Mutating a minibinder against a WXG100 family protein

The target was a WXG100 family type VII secretion target from Aneurinibacillus, possibly a single domain of it.

Target sequence: MALKDSSIYREAAKKISQEADALQELLFSVKNIGEDHGQWDTGRSKKFRDQKVQLHSDITAKHHELKQYASELLRKAEQIDAENAAREKV

Starting minibinder: MSKAEKAFKKVRKYGGGPAEEALFELLQGIIKIAKETKSPKKSAKILRKGKEDFMEFLEEIAENPEKKSPEEWIELAEKIAKKYAKYAKED

Structure prediction before any mutation:
């Protein structure tokens, strides 16, 4: 086989995208941690809720980052396919 | 999702705040290290392994939330999270 193999990049993109999608379970966990704890109206409870919001934001940002990386891997695979097609034409 | 939801219900019913603080500490530690890791490939690996460890820890606490003191649960969570710092440093 003289042509480059784009499937490695597509398989990697699939794995990364699956890991990004799995982060949704972590967002569910963040929502559930401490949700039913006693009285909510102390300053300590507010600080904890603020920390949960920040953690949710961080997980969301990682989800986006991983989706972007998977897109980059797919673009690399498309580039390889185009290069292979150009060589076949010769 | 019902598996994680069932485990959280057990933790809230039997252990409450201290056990849930340990879960939060572990998750926060994992995400912090993944966030500090510049390589998306390493970050994904850290998050995958971290999710597996988080679910194991959640199930362990759910089985018997009062087995350890609050400090012991938090210390264990920190110990587990510490191994992900190693991955971040090796880049």

All structures and binding outcomes described here were computed, and none was measured in an experiment.

1. The mutant with P40K and K51E ranked lower than the starting design, which served as the first baseline. In the binder's third helix, P40 had rested against target Y69, while K51 had touched target A22 and formed a salt bridge with target E25. The mutant could not be placed reliably on the target. Turning an attractive charge pair into a repulsive one was a plausible cause, though the loss of proline may also have mattered.

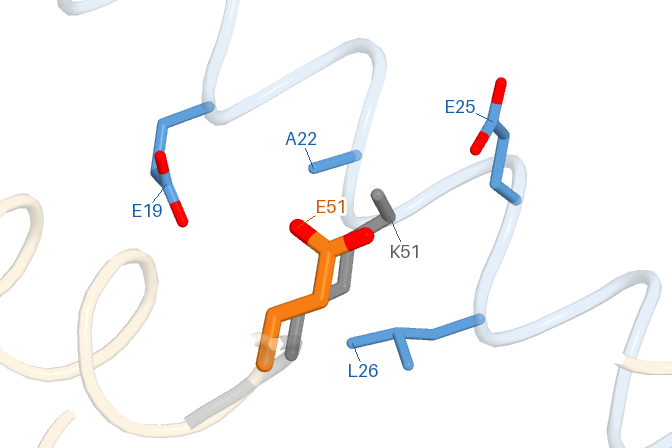
K51E is shown with target E19, A22, E25 and L26, with the old side chain gray, the new one orange and the target's residues blue. Throughout, dashed lines are the polar contacts of just the one model drawn; only those that persist from model to model count as bonds in the text.

2. T37S with K51H left predicted binding about unchanged, and the baseline stayed. Binder loop residue 37 only grazed target K62 as either threonine or serine. H51 gave up the salt bridge to target E25 and lay against target L26 instead, and binder R12 lost its bridge to target D36. Position 51 apparently could manage without a full positive charge.

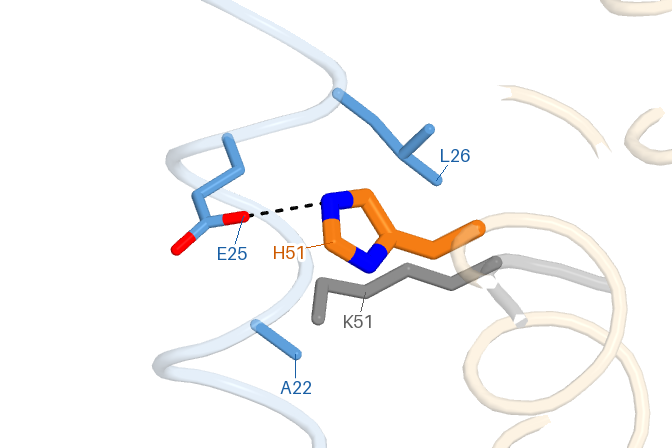
The K51H swap is seen beside target A22, E25 and L26.

3. M1T and A34Q together were predicted to weaken binding. The binder's first residue had made no lasting contact, whereas A34, in its second helix, had hydrogen-bonded to target K62 through its backbone. No dependable complex emerged for the mutant. Glutamine retains that backbone group, so any harm from it more likely came from fitting a longer side chain so close to the target.

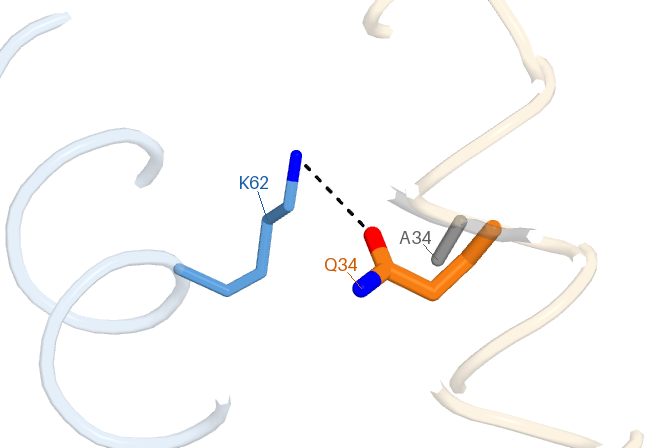
A34Q is drawn with target K62.

4. Pairing A34T with A44K gave a mutant that ranked far lower, again without a trustworthy binding arrangement. Binder A34 had bonded to target K62, and the methyl group of binder A44 had sat against target L66. Branched threonine is less suited to a helix than alanine, and lysine brought length and charge to a nonpolar contact. Either could have disturbed a close approach between helices.

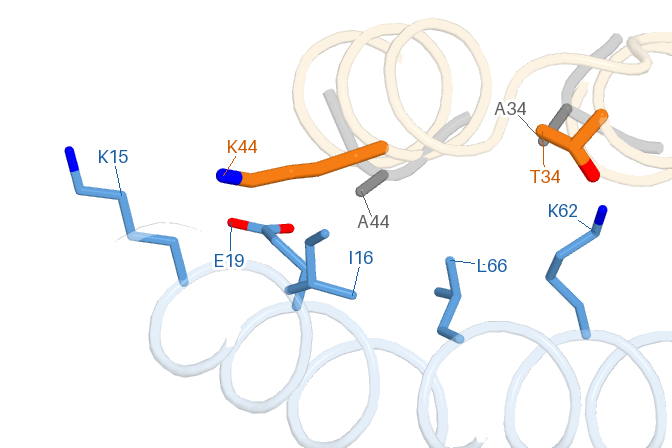
A44K and A34T appear with target K15, I16, E19, K62 and L66.

5. The mutant carrying P40K and L47Y came out behind in the prediction. Binder P40 had met target Y69, and binder L47 had made a hydrophobic contact with target L23; the mutant's position on the target was uncertain. Tyrosine may have been too bulky or polar for the leucine's place. However, P40K had also been present in the first mutant and might account for both losses.

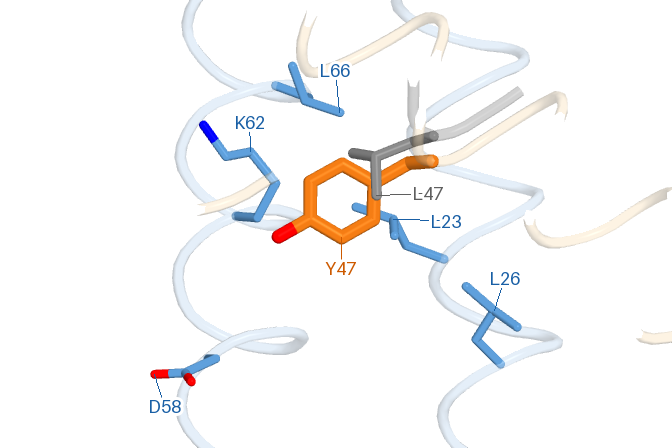
L47Y is shown among target L23, L26, D58, K62 and L66.

6. F24L with M55F was predicted to strengthen binding, and this mutant became the baseline. In the binder's second helix, F24 had touched target I33, F48, Q51, K52 and L55; the smaller leucine kept I33, F48 and Q51. Binder M55 had made no steady contact, but F55 reached target E25. Binder E21 and Q28 also gained contacts with target F48 and L55, respectively, while R12 lost its salt bridge to target D36. The helices may have settled more closely, though neither swap could be credited alone.

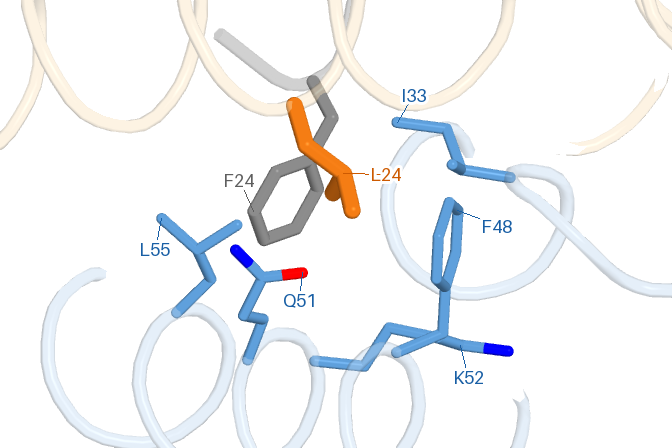
The F24L swap is pictured with target I33, F48, Q51, K52 and L55.

7. R12F and R48E produced a mutant that ranked lower than the new baseline. R12, in the binder's first helix, had only brushed target D36, H37 and Q39, and phenylalanine lay against D36. Binder R48 had formed a salt bridge with target E19. Its replacement still touched E19 but put two negative charges close together, a repulsion that offered the likelier explanation.

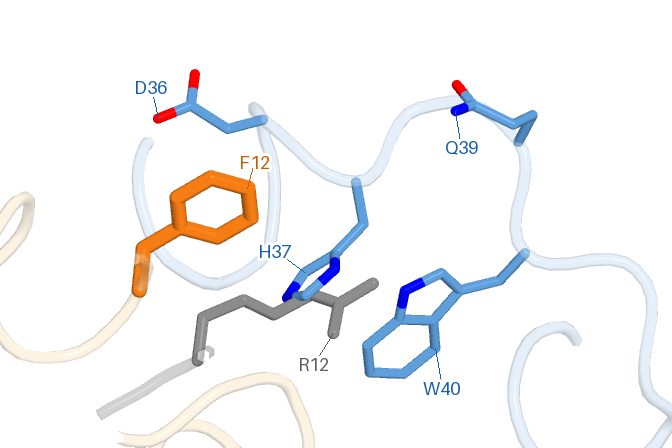
R12F is drawn near target D36, H37, Q39 and W40.

8. With E25I and K41E, the mutant came out ahead in the prediction, and both swaps were carried forward. Binder position 25 had no steady target contact before or after. Binder K41 had scarcely reached target I16 and Y69, whereas E41 leaned against Y69 and hydrogen-bonded to it. A carboxylate is a good acceptor for a tyrosine hydroxyl, so this bond was a reasonable source of the gain, although an indirect effect of I25 remained possible.

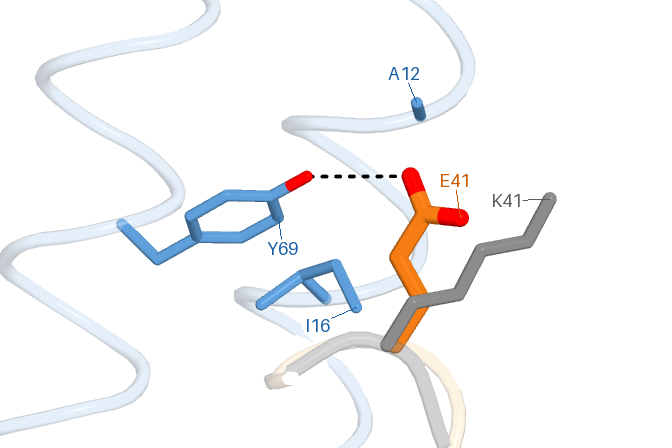
K41E is shown with target A12, I16 and Y69.

9. Combining K51E with F57L was predicted to weaken binding. Binder K51 had bridged to target E25 and touched target L26; glutamate lost both and sat near the like charge of target E19. Binder position 57 stayed clear of the target. Binder R12 regained its bridge to D36 and F54 reached L26, but the E41 bond to target Y69, the A44 contact with L66 and the F55 contact with E25 disappeared. Repulsion may have shifted the third helix, consistent with histidine having been tolerated at 51.

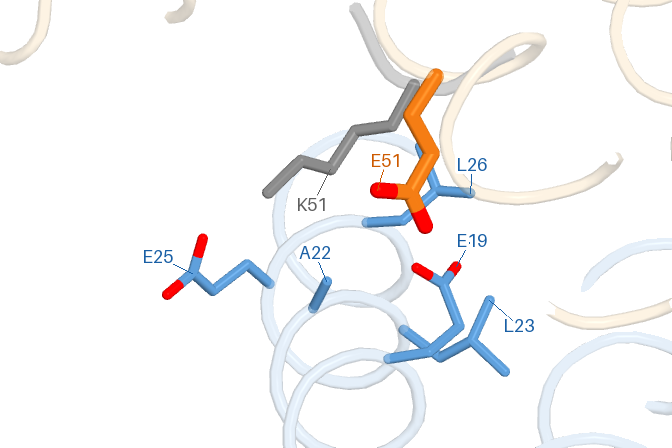
K51E appears alongside target E19, A22, L23, E25 and L26.

10. The R12N and F54N mutant ranked far lower. Binder N12 kept the arginine's hydrogen bond to the backbone of target N32, added one to G34 and touched D36. Binder F54 had covered target S29 and I33; asparagine bonded to S29 and touched L26 but no longer reached I33. Binder E20 also picked up target F48. The added hydrogen bonds probably could not repay the loss of a large hydrophobic ring.

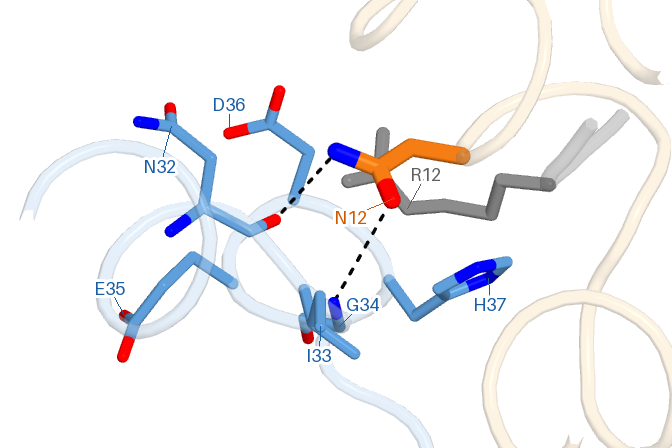
R12N is seen with target N32, I33, G34, E35, D36 and H37.

11. L24I together with P40A came out behind in the prediction. In this baseline, binder L24 touched target I33, F48, Q51 and L55, and isoleucine kept all but L55. Binder A40 still met target Y69, as proline had. Isoleucine branches nearer the backbone and may have fitted less well, but such modest contact changes did not clearly explain the result.

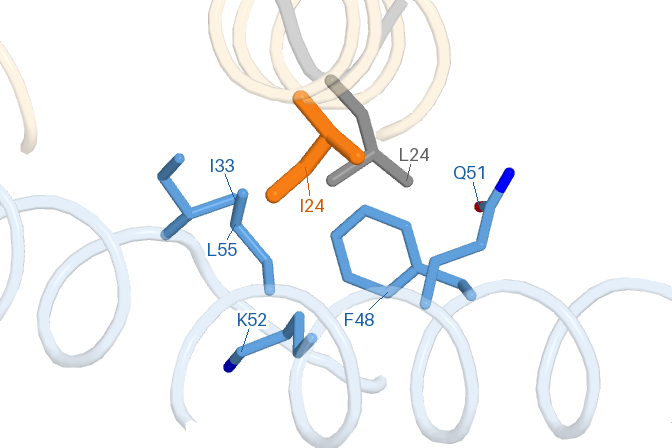
The L24I swap is drawn among target I33, F48, Q51, K52 and L55.

12. L47E and R48E were predicted to weaken binding greatly, and the mutant could not be positioned with confidence. Binder L47 had lain against target L23 and K62, and binder R48 had paired with target E19. One glutamate would bring a charge to a hydrophobic contact, and the other would face a like charge. Together they probably undermined both kinds of recognition in the middle of the third helix.

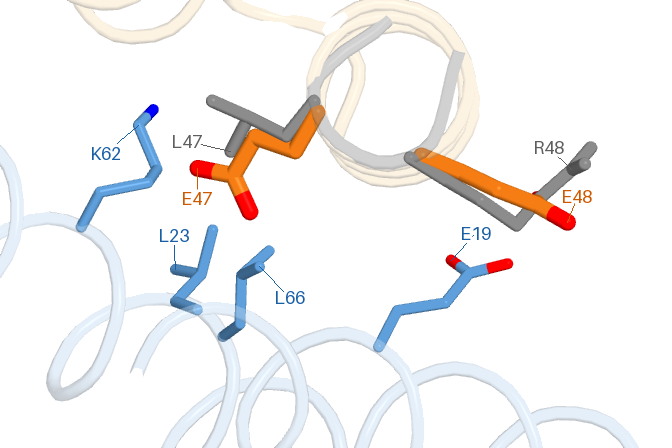
L47E and R48E are shown with target E19, L23, K62 and L66, with the mutant laid onto the earlier design's pose.

13. A mutant bearing E21V and R48F also ranked far lower, with no reliable placement. Binder E21 had formed a salt bridge with target R44 and touched target F48, while binder R48 had bridged to target E19. Neither hydrophobic replacement could pair with a charge. Losing both bridges was a plausible cause, as was the bulk of the new ring, but the two swaps could not be separated.

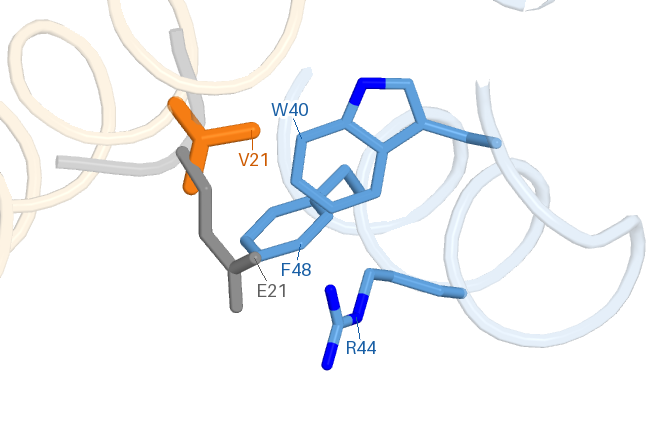
E21V is pictured with target W40, R44 and F48.

14. E20D with L26A ranked higher and gave the next baseline. Binder E20 had touched target I33 and hydrogen-bonded to the backbone of target G34. The shorter aspartate kept that bond and rested against G34 itself, perhaps fitting the target loop more snugly. Binder position 26 made no steady contact in either form. The salt bridge from binder E21 to target R44 vanished despite the gain, suggesting that it was dispensable.

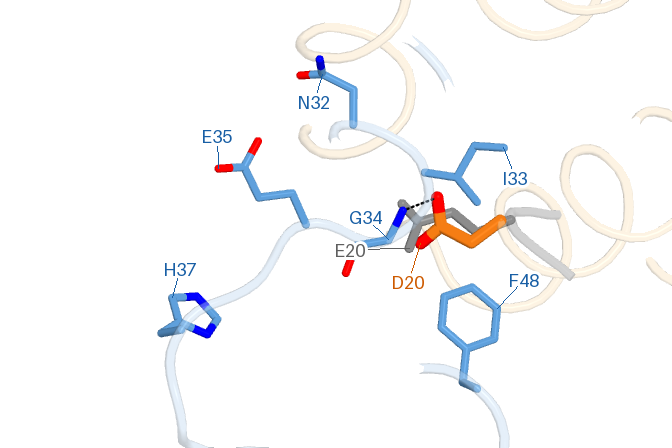
E20D is shown beside target N32, I33, G34, E35, H37 and F48.

15. R12S and T37A made little difference to predicted binding and were not kept. Binder R12 had hydrogen-bonded to the backbone of target N32 and E35, whereas serine only skimmed G34 and H37. Binder A37 lost the threonine's faint contact with target K62. Neither original side chain seemed essential, which pointed toward the partner swaps, R48E and F54N, as causes of the earlier losses involving position 12.

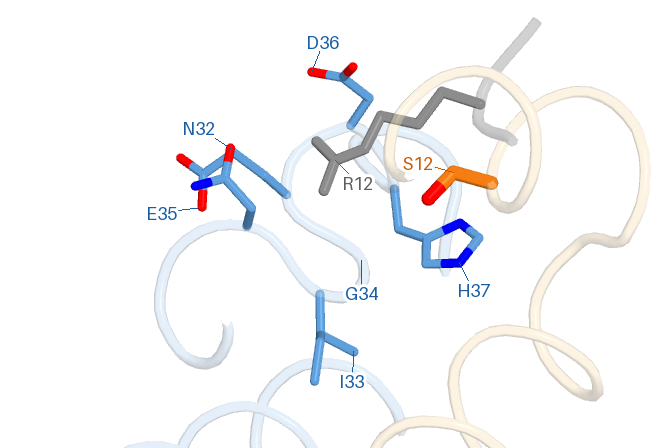
R12S is drawn with target N32, I33, G34, E35, D36 and H37.

16. D20E with F54V came out far behind in the prediction. The restored binder E20 kept the bond to target G34 and touched I33 and F48, but V54 lost the phenylalanine's contacts with target S29 and I33 and made no steady new ones. Binder E21 regained its bridge to R44 and Q28 bonded to the backbone of target Q51, while L24 lost Q51 and binder K51 lost target E25. Since glutamate at 20 had served in earlier baselines, removing the ring probably did most of the damage.

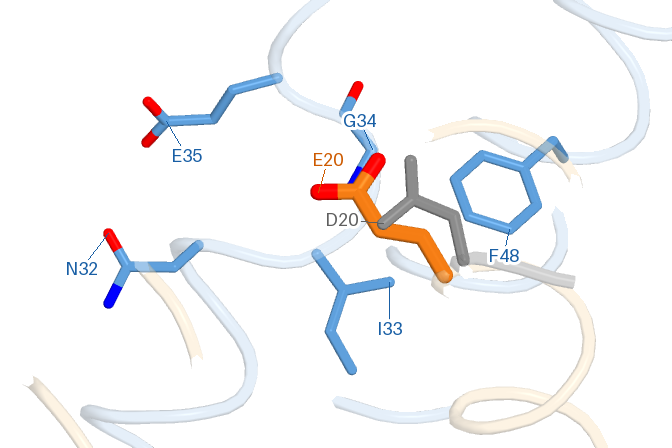
D20E appears with target N32, I33, G34, E35 and F48.

The best design overall was mutant 14, which carried E20D, F24L, E25I, L26A, K41E and M55F. It ranked far higher than the start, and its interface was predicted with confidence.

Final sequence: MSKAEKAFKKVRKYGGGPADEALLIALQGIIKIAKETKSPEKSAKILRKGKEDFFEFLEEIAENPEKKSPEEWIELAEKIAKKYAKYAKED

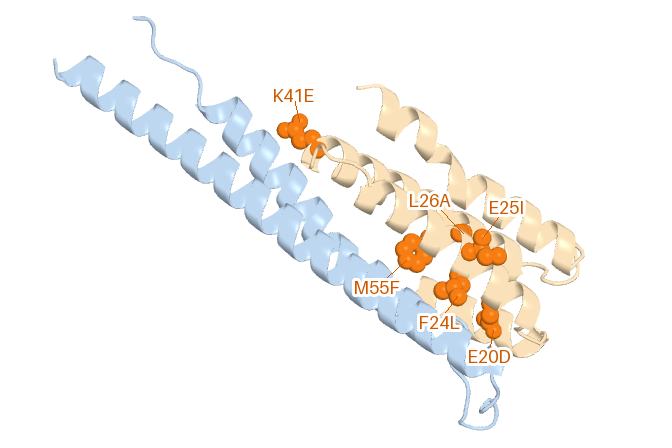
The whole final complex is shown with the target pale blue, the binder pale orange and the side chains that differ from the start as orange spheres.

The predictions favored a hydrophobic center, with binder F54 over target S29 and I33, leucine at 24 against target F48 and Q51, and leucine at 47 against target L23. Binder F8, L27 and I31 extended this surface but were never varied, and phenylalanine at 55 accompanied a gain. At the edges, the favored design had aspartate at 20 bonding to the backbone of target G34, and proline at 40 and glutamate at 41 meeting target Y69. It retained small alanines at 34 and 44, beside target K62 and L66. Facing target E19 and E25, the predictions favored arginine at 48 and lysine, or equally histidine, at 51, while positions 12 and 37 appeared tolerant.

Because every swap was tested with a partner, these preferences remained inferences. The predictions argued most consistently against acidic side chains at binder positions 48 and 51, larger ones at 34, lysine at 40, tyrosine or glutamate at 47, and replacing the ring at 54 with something smaller.